# Antibody Fv replacements against a HicB family protein

Target, a HicB family protein from Bacilli: MKYFAILHKNKNNQFEVSFPDLAPAAATFGDTLEEAIESAHDSLTGYLLTAEDYNEVVTAPTNNPSIFKIQGSDIIVPVEVNLEFERIKEQNN

Starting Fv, numbered sequentially along each chain: VH: EVQLVESGAEVKKPGSSVKVSCKASGDTFSTYIISWVRQAPGQGLEWMGGILPKRGTTNYAQKFQGRVTITADESTSTAYMELSSLRSEDTAVYYCARLGPFAITPDIFLGVILVWGQGTTVTVSS VL: QSALTQPASVSGSLGQSVTISCTGSSSDVGRYGYVSWYQQHPGKAPNLMIYDTNRPKGVSNRFSGSKSGNTASLTISGLQAEDEADYYCSSDDDSGNLVFGGGTKLTVL

Backbone model:
């Protein structure tokens, strides 16, 4: 499954992460761009696994990110999660 | 399936500190928020704060700011809550809790508590 | 500052329905819109009953949750003796911290 994240750099130079299709769910942050992207994957994974376990209906991902409202320096990042692989990792840990 | 196991009951004197542990098993400890919630006898539930272990980021309820310290050890999958300057009003059951789904900003820890620890009774008496 | 307000107690007879309310600030129930309900039997840890407005796997279909504006509701239909417990709602405050309602004691008559 693939959702677009918006990364917004705040006044403290941290990257706040949101998923417009899921907002406010799966929101996270990172102190660097790389950490924010990693955190986005972790947060999306946790949200999708939890929604599956609790029978929550998840909003389908938007395929065209140009419809998102963004601020000038925001970064749009595609975040892809393979739930089957993530479920296997969770069971083995 | 996630389980949270807390350390045993404590009896403490006023002015001392207590440190409660919460060991997680069953899934990825580092990427989920661990929160602490207490319940005084005959009273309701009260959120104290939480930690995101992977990043070490903490958030504390204003009531406990300055008295509570929450830490995590990823190598043992264990979170800790330390409450200092204990008073008789701190007599309570202390629960650890795993949150999800979550929304995190630098200042905000949100989520639904999916898993609760069994609770640790802390008694503060002279 | 905001708080979640619940009635201190509610009661109902076996087989009837009861609704427990949870009222927050003038915004939606919480700043980010999540609400949850927990059941607690005496001497036990709380247990999740309603995840936002969804029923977790393994929770009886007699439990349902709804929300509108600044109020969330837990409805328990077909009351059974085992439903007698304390019930807490949870959401966020204006600062985005997790908060609980004061709790509601359900008595099954």
């Amino acid at each position: 499954m693939k959702y677009f994240a918006i990364l917004h750099k705040n006044k403290n130079n941290q990257f706040e992460v949101s998923f417009p299709d899921l907002a406010p769910a799966a929101a996270t942050f990172g102190d660097t761009l790389e950490e924010a992207i990693e955190s986005a994957h972790d947060s999306l994974t946790g949200y999708l696994l939890t929604a599956e376990d609790y029978n929550e209906v998840v909003t389908a991902p938007t395929n065209n990110p140009s419809i998102f409202k963004i601020q000038g320096s925001d970064i749009i990042v595609p975040v892809e999660v393979n739930l089957e692989f993530e479920r296997i990792k969770e069971q083995n840990n | 399936e996630v389980q949270l196991v807390e350390s045993g009951a404590e009896v403490k004197k006023p002015g001392s500190s207590v440190k409660v542990s919460c060991k997680a098993s069953g899934d990825t400890f580092s990427t989920y928020i661990i929160s602490w919630v207490r319940q005084a006898p005959g009273q309701g539930l009260e959120w104290m704060g939480g930690i995101l272990p992977k990043r070490g980021t903490t958030n504390y309820a204003q009531k406990f700011q300055g008295r509570v310290t929450i830490t995590a050890d990823e190598s043992t999958s264990t979170a800790y809550m330390e409450l200092s300057s204990l008073r008789s009003e701190d007599t309570a059951v202390y629960y650890c809790a795993r949150l999800g789904p979550f929304a995190i900003t630098p200042d905000i820890f949100l989520g639904v508590i999916l898993v609760w620890g069994q609770g640790t009774t802390v008694t503060v008496s002279s | 500052q905001s708080a979640l307000t619940q009635p201190a107690s509610v009661s109902g007879s076996l087989g009837q329905s009861v609704t427990i309310s949870c009222t927050g600030s003038s915004s939606d129930v919480g700043r980010y819109g999540y609400v949850s309900w927990y059941q607690q039997h005496p001497g036990k840890a709380p247990n999740l009953m309603i995840y936002d407005t969804n029923r977790p796997k393994g929770v009886s279909n007699r439990f349902s949750g709804s929300k509108s504006g600044n109020t969330a509701s837990l409805t328990i239909s077909g009351l059974q003796a085992e439903d007698e417990a304390d019930y807490y709602c949870s959401s966020d405050d204006d600062s985005g911290n997790l908060v609980f309602g004061g709790g509601t004691k359900l008595t099954v008559l």

All structures and outcomes described here are computational predictions of the binding interface, not measurements.

## Mutant 1

Heavy-chain R55K, F102G and A103V accompany light-chain Y32E. Heavy-chain Arg55 contacts target Phe29, Glu35 and Ser39, Phe102 pairs backbones with target Ala26, and Ala103 grazes target Pro24, against which light-chain Tyr32 rests.

These replacements are expected to weaken the complex, so the starting design remains the running best. Heavy-chain Lys55 and Gly102 keep the old contacts, and Val103 meets target Pro24, but light-chain Glu32 hardly reaches it. A carboxylate may be a poor substitute for an aromatic ring beside proline.

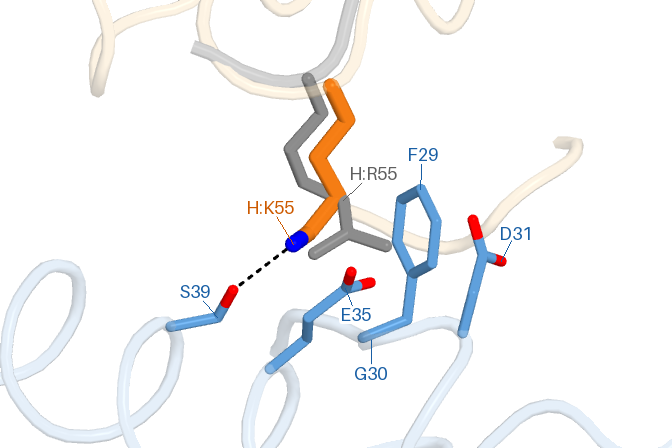
Heavy-chain R55K, with the old side chain gray, the new one orange, and target residues including Phe29, Glu35 and Ser39 blue. Here and below, any dashes link polar atoms that lie close in one sampled model; the text goes by what most predictions agree on, which may be fewer bonds.

## Mutant 2

Heavy-chain R55F and P106S join light-chain Y51H and P56I. Heavy-chain Arg55 forms a salt bridge with target Glu35, and Pro106 lies against target Gln14 and Phe29. Both light-chain residues touch target Tyr54, and Tyr51 also hydrogen-bonds to target Glu56.

The predicted effect is a large reduction in binding, and the mutant is dropped. No reliable pose emerges, so lost charge pairing and packing are only possible explanations.

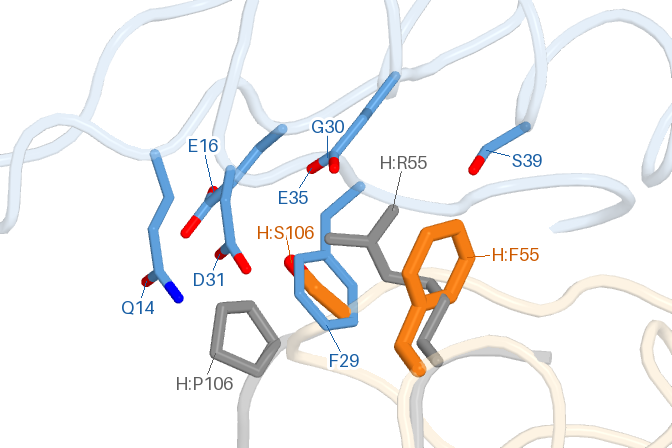
Heavy-chain R55F and P106S, laid onto the earlier pose, near target Gln14, Phe29 and Glu35.

## Mutant 3

Heavy-chain T105D alters a threonine that grazes target Phe29, while light-chain Y32W enlarges the ring against target Pro24.

The pair greatly weakens modelled binding and is discarded. The Fv cannot be placed with confidence, leaving no new contacts to explain the result.

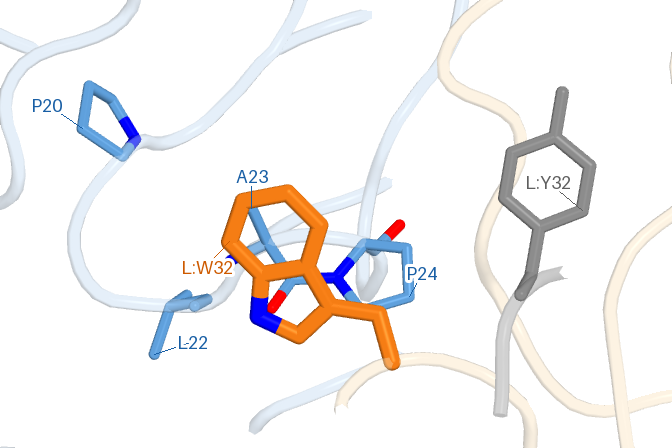
Light-chain Y32W, laid onto the earlier pose, near target Pro20, Leu22, Ala23 and Pro24.

## Mutant 4

The heavy chain receives T57I, F102N, D107T and I108G. Thr57 touches target Phe29 and Phe102 pairs backbones with target Ala26, whereas Asp107 and Ile108 have no persistent target partner.

This mutant gains greatly in predicted affinity and becomes the running best. Heavy-chain Ile57 stays on target Phe29, Asn102 only brushes the target, and Thr107 and Gly108 remain clear of it. Target Glu90 gains a hydrogen bond from heavy-chain Tyr32 and is no longer near the like-charged heavy-chain Asp27. Heavy-chain Arg55 adds a bond to the target Phe29 backbone. These indirect changes may underlie the gain, but no single replacement can be credited.

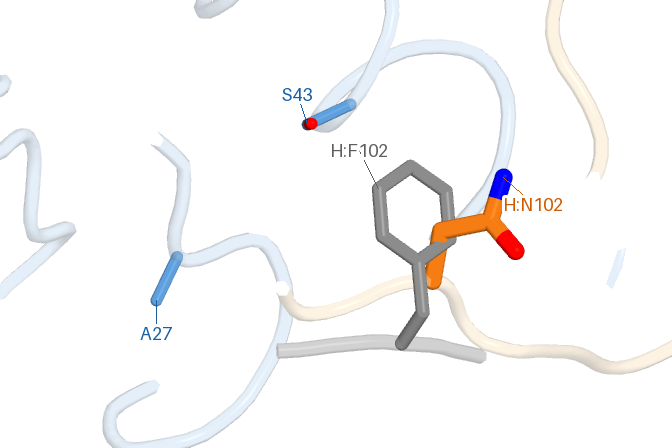
Heavy-chain F102N near target Ala27 and Ser43.

## Mutant 5

Light-chain R55L and P56Y alter CDR-L2, where Arg55 skims target Tyr54 and Asn55, and Pro56 rests on that same tyrosine.

Computed affinity is much lower, and the running best stands. Light-chain Tyr56 still meets target Tyr54, but light-chain Leu48 loses that contact and light-chain Tyr51 loses its bond to target Glu56. Exchanging a compact, rigid proline for a bulky ring may displace its neighbours.

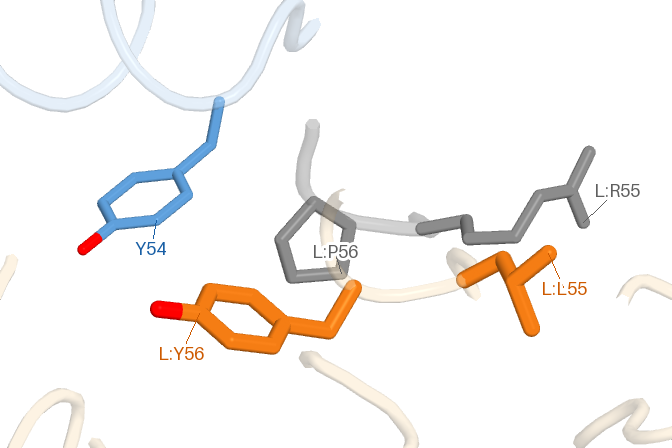
Light-chain P56Y and R55L beside target Tyr54.

## Mutant 6

Heavy-chain F109L and light-chain D92S change CDR3 residues with no lasting target contact.

The pair is expected to strengthen the complex and is carried forward. Neither new residue engages the target, yet heavy-chain Asn102 and Ile104 gain backbone hydrogen bonds to target Ala26 and Thr28, respectively. CDR-H3 may settle into better alignment with that segment.

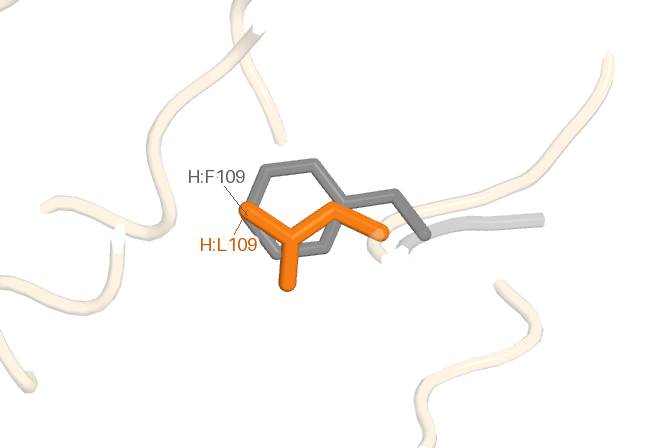
Heavy-chain F109L, with no target residue close enough to draw.

## Mutant 7

Heavy-chain Y32F and G100N come together. Tyr32 touches target Gly46 and hydrogen-bonds to target Glu90, while Gly100 grazes target Thr50.

Their predicted effect is to reduce binding sharply, and neither is kept. Heavy-chain Asn100 bonds to target Gly46 and Thr50, but Phe32 disengages, and heavy-chain Thr31, Pro101 and Ile104 each lose a contact. The added bonds apparently cannot offset the missing hydroxyl and the disturbance nearby.

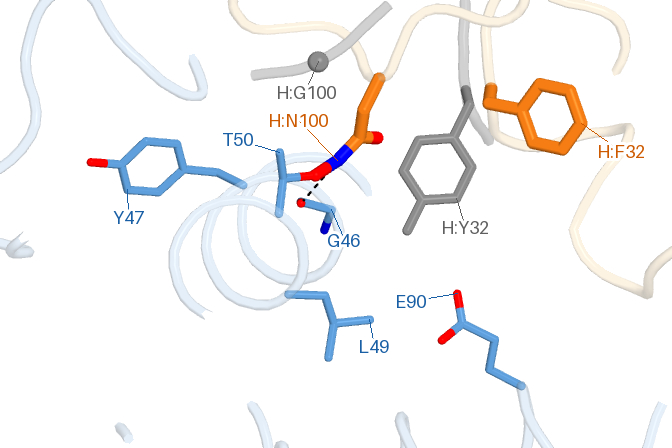
Heavy-chain G100N and Y32F near target Gly46, Tyr47, Thr50 and Glu90.

## Mutant 8

Heavy-chain L110F and light-chain V35F enlarge two hydrophobic residues that lack stable target contacts.

The pair strengthens modelled binding and joins the running best. Neither ring engages the target, but light-chain Tyr51 and Asn54 gain packing against target Glu56 and Asn55, respectively. Altered packing within the Fv may reposition these residues.

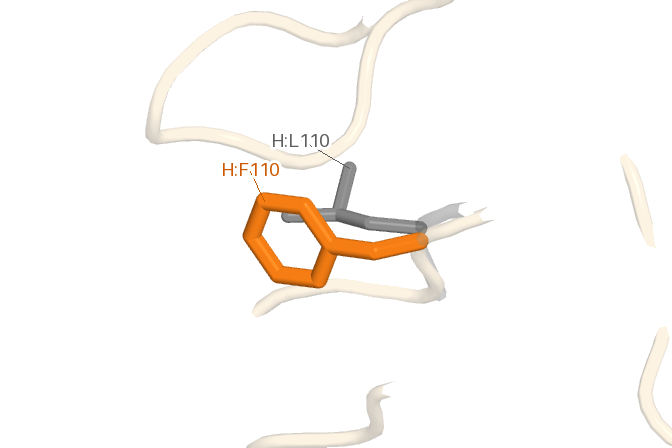
Heavy-chain L110F, with no target residue within drawing range.

## Mutant 9

Heavy-chain P106T accompanies light-chain Y34I, N54L and P56W. Heavy-chain Pro106 sits against target Gln14, Glu16 and Phe29. Light-chain Tyr34 hydrogen-bonds to target Glu56, while light-chain Asn54 and Pro56 cover target Tyr54 through Glu56.

The mutant loses much predicted affinity and is set aside. Heavy-chain Thr106 retains only target Phe29, and light-chain Ile34 disengages. Target Tyr54 meets light-chain Leu54 and Trp56 but loses heavy-chain Leu114 and light-chain Leu48. Losses at both patches probably contribute.

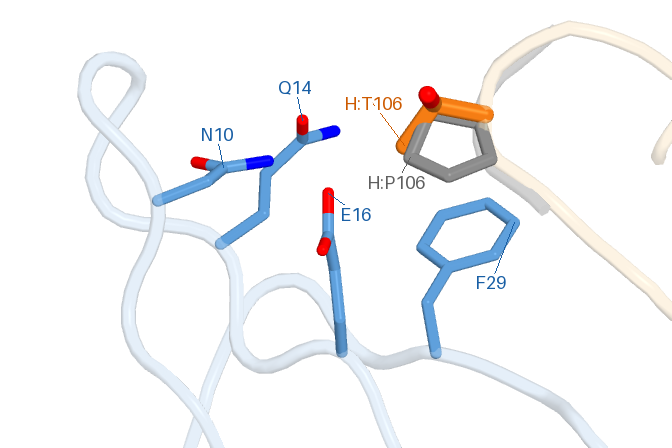
Heavy-chain P106T near target Asn10, Gln14, Glu16 and Phe29.

## Mutant 10

Heavy-chain G100D, I104F and P106Y join light-chain K57T. Heavy-chain Ile104 pairs backbones with target Ala27 and Thr28 and, like Pro106, lies against target Phe29. The other two positions make only glancing contacts.

Computed affinity is far lower, so the running best is unchanged. The Fv docks differently, with heavy-chain Phe104 now against target Tyr47, Thr50 and Tyr54. The larger rings may not fit the original site around target Phe29.

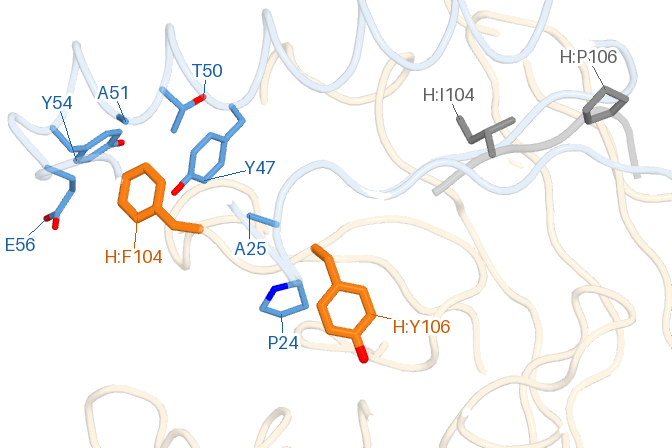
Heavy-chain I104F and P106Y, with the old binder laid onto the new pose, near target Pro24, Tyr47 and Tyr54.

## Mutant 11

Heavy-chain K54R is paired with the heavy-chain reversion I57T. Lys54 forms salt bridges with target Glu38 and Asp42, and Ile57 touches target Phe29.

These replacements are expected to weaken the complex and are not retained. Heavy-chain Arg54 bridges only to target Asp42, Thr57 loses contact, and Asp27 again approaches target Glu90. Positive charge alone may not suffice, as lysine seems better placed between the two acids.

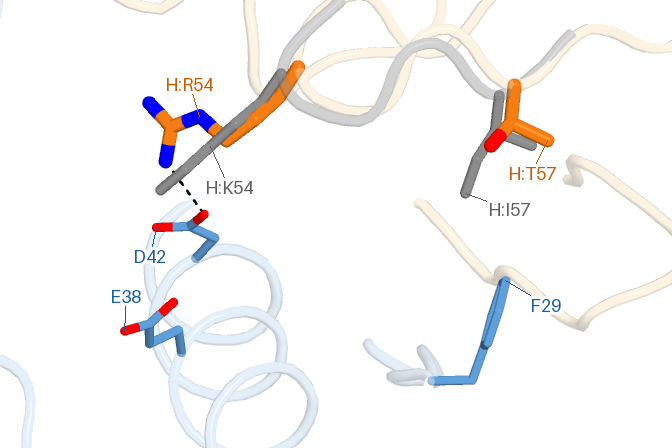
Heavy-chain K54R and I57T near target Phe29, Glu38 and Asp42.

## Mutant 12

The heavy chain receives G26A, T28V, R55S and I104L. Gly26 pairs backbones with target Asn93, which heavy-chain Thr28 grazes. Arg55 engages target Phe29, Glu35 and Ser39, and Ile104 runs along target Ala27 through Phe29.

The predicted effect is a steep fall in binding, and the mutant is dropped. Heavy-chain Ala26 and Ser55 disengage, and Leu104 loses the bond to target Thr28. Heavy-chain Val28 meets target Glu90 as heavy-chain Tyr32 leaves it. The combined loss of polar contacts is a likely cause.

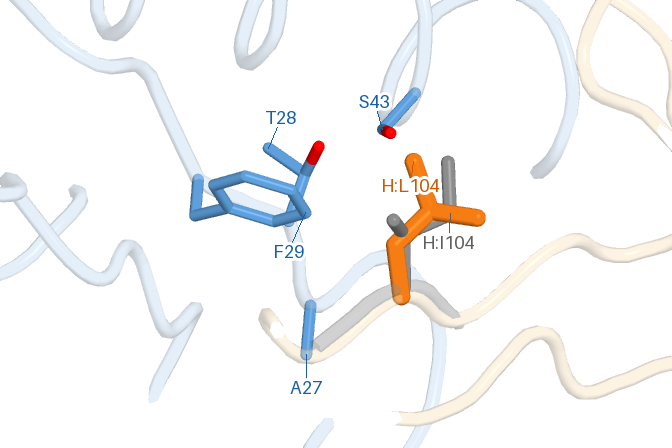
Heavy-chain I104L near target Ala27, Thr28, Phe29 and Ser43.

## Mutant 13

Heavy-chain Y32H and N102I replace the tyrosine contacting target Gly46 and Glu90 and the asparagine whose backbone pairs with target Ala26.

The pair weakens modelled binding and is discarded. Heavy-chain Ile102 keeps the backbone bond and adds contact with target Ala25, but His32 merely brushes target Thr50. Histidine, like phenylalanine earlier, lacks the hydroxyl that probably secures target Glu90.

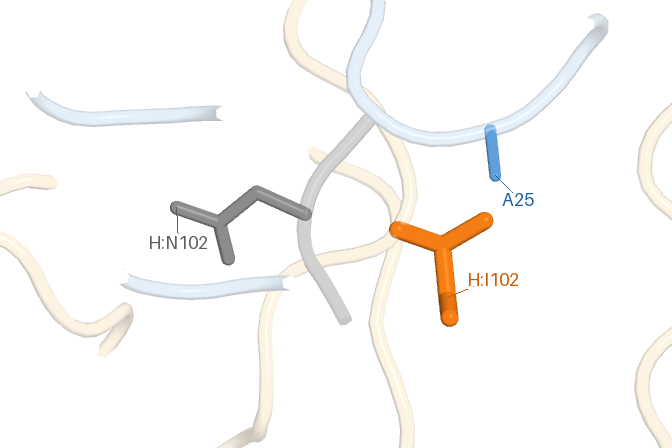
Heavy-chain N102I beside target Ala25.

## Mutant 14

Heavy-chain A103S adds a hydroxyl to a residue skimming target Pro24 and Ala27. Light-chain Y34F removes one from a residue bonded to target Glu56.

This mutant loses predicted affinity and is not kept. Heavy-chain Ser103 bonds to the target Pro24 backbone, while light-chain Phe34 meets target Ala25 instead of Glu56. The new bond may be worth less than the lost one to a carboxylate.

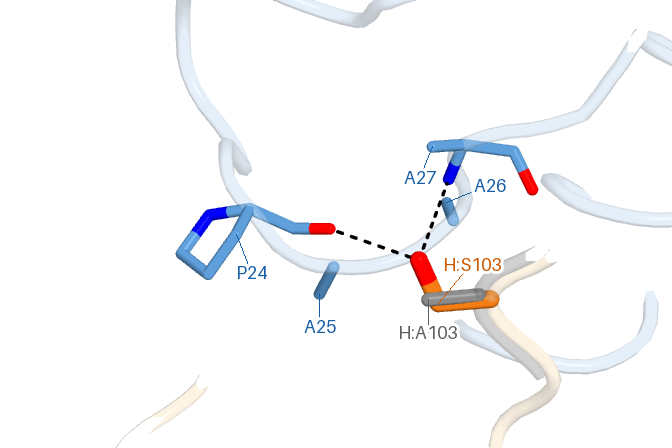
Heavy-chain A103S near target Pro24 through Ala27.

## Mutant 15

Heavy-chain N102F restores the starting residue opposite target Ala26, and light-chain N54F changes a residue touching target Asn55 and Glu56.

Computed affinity is lower, and the running best stands. Both rings keep the earlier contacts, and heavy-chain Phe102 adds target Ala25 and Tyr47, although heavy-chain Pro106 loses target Glu16. The contacts do not clearly explain the decline.

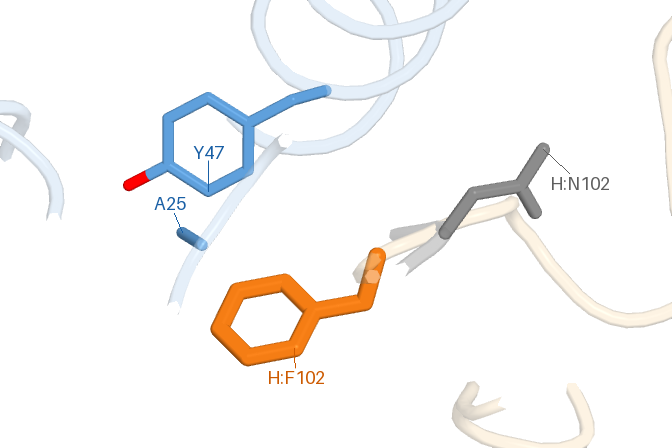
Heavy-chain N102F near target Ala25 and Tyr47.

## Overall best design

Mutant 8 is the overall best, with far stronger predicted binding than the start and a confidently modelled interface. It carries heavy-chain T57I, F102N, D107T, I108G, F109L and L110F, with light-chain V35F and D92S.

Final Fv: VH: EVQLVESGAEVKKPGSSVKVSCKASGDTFSTYIISWVRQAPGQGLEWMGGILPKRGITNYAQKFQGRVTITADESTSTAYMELSSLRSEDTAVYYCARLGPNAITPTGLFGVILVWGQGTTVTVSS VL: QSALTQPASVSGSLGQSVTISCTGSSSDVGRYGYFSWYQQHPGKAPNLMIYDTNRPKGVSNRFSGSKSGNTASLTISGLQAEDEADYYCSSSDDSGNLVFGGGTKLTVL

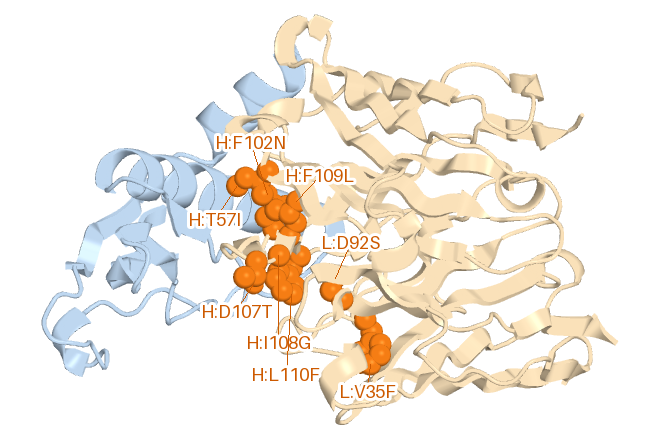
The final complex, with the target pale blue, the binder pale orange and side chains that differ from the start as orange spheres.

## What the predictions favor

The predictions favor a CDR-H3 backbone paired with target Ala26 through Thr28, and compact hydrophobic heavy-chain residues (Ile57, Ile104 and Pro106) around target Phe29. Target Glu35, Glu38 and Asp42 suit the positive charges of heavy-chain Arg55 and Lys54. Tyrosines serve the other acids: heavy-chain Tyr32 for target Glu90, and light-chain Tyr34 and Tyr51 for target Glu56. Target Tyr54 takes nonpolar packing from heavy-chain Leu114 and light-chain Leu48 and Pro56.

Most retained replacements lie outside direct contact, which suggests tuning the residues that support the loops. Because every mutant combines replacements, individual preferences remain inferences. The predictions argue against removing the bonding hydroxyls or salt bridges, replacing heavy-chain Pro106 or light-chain Pro56, and adding bulky rings at existing contacts.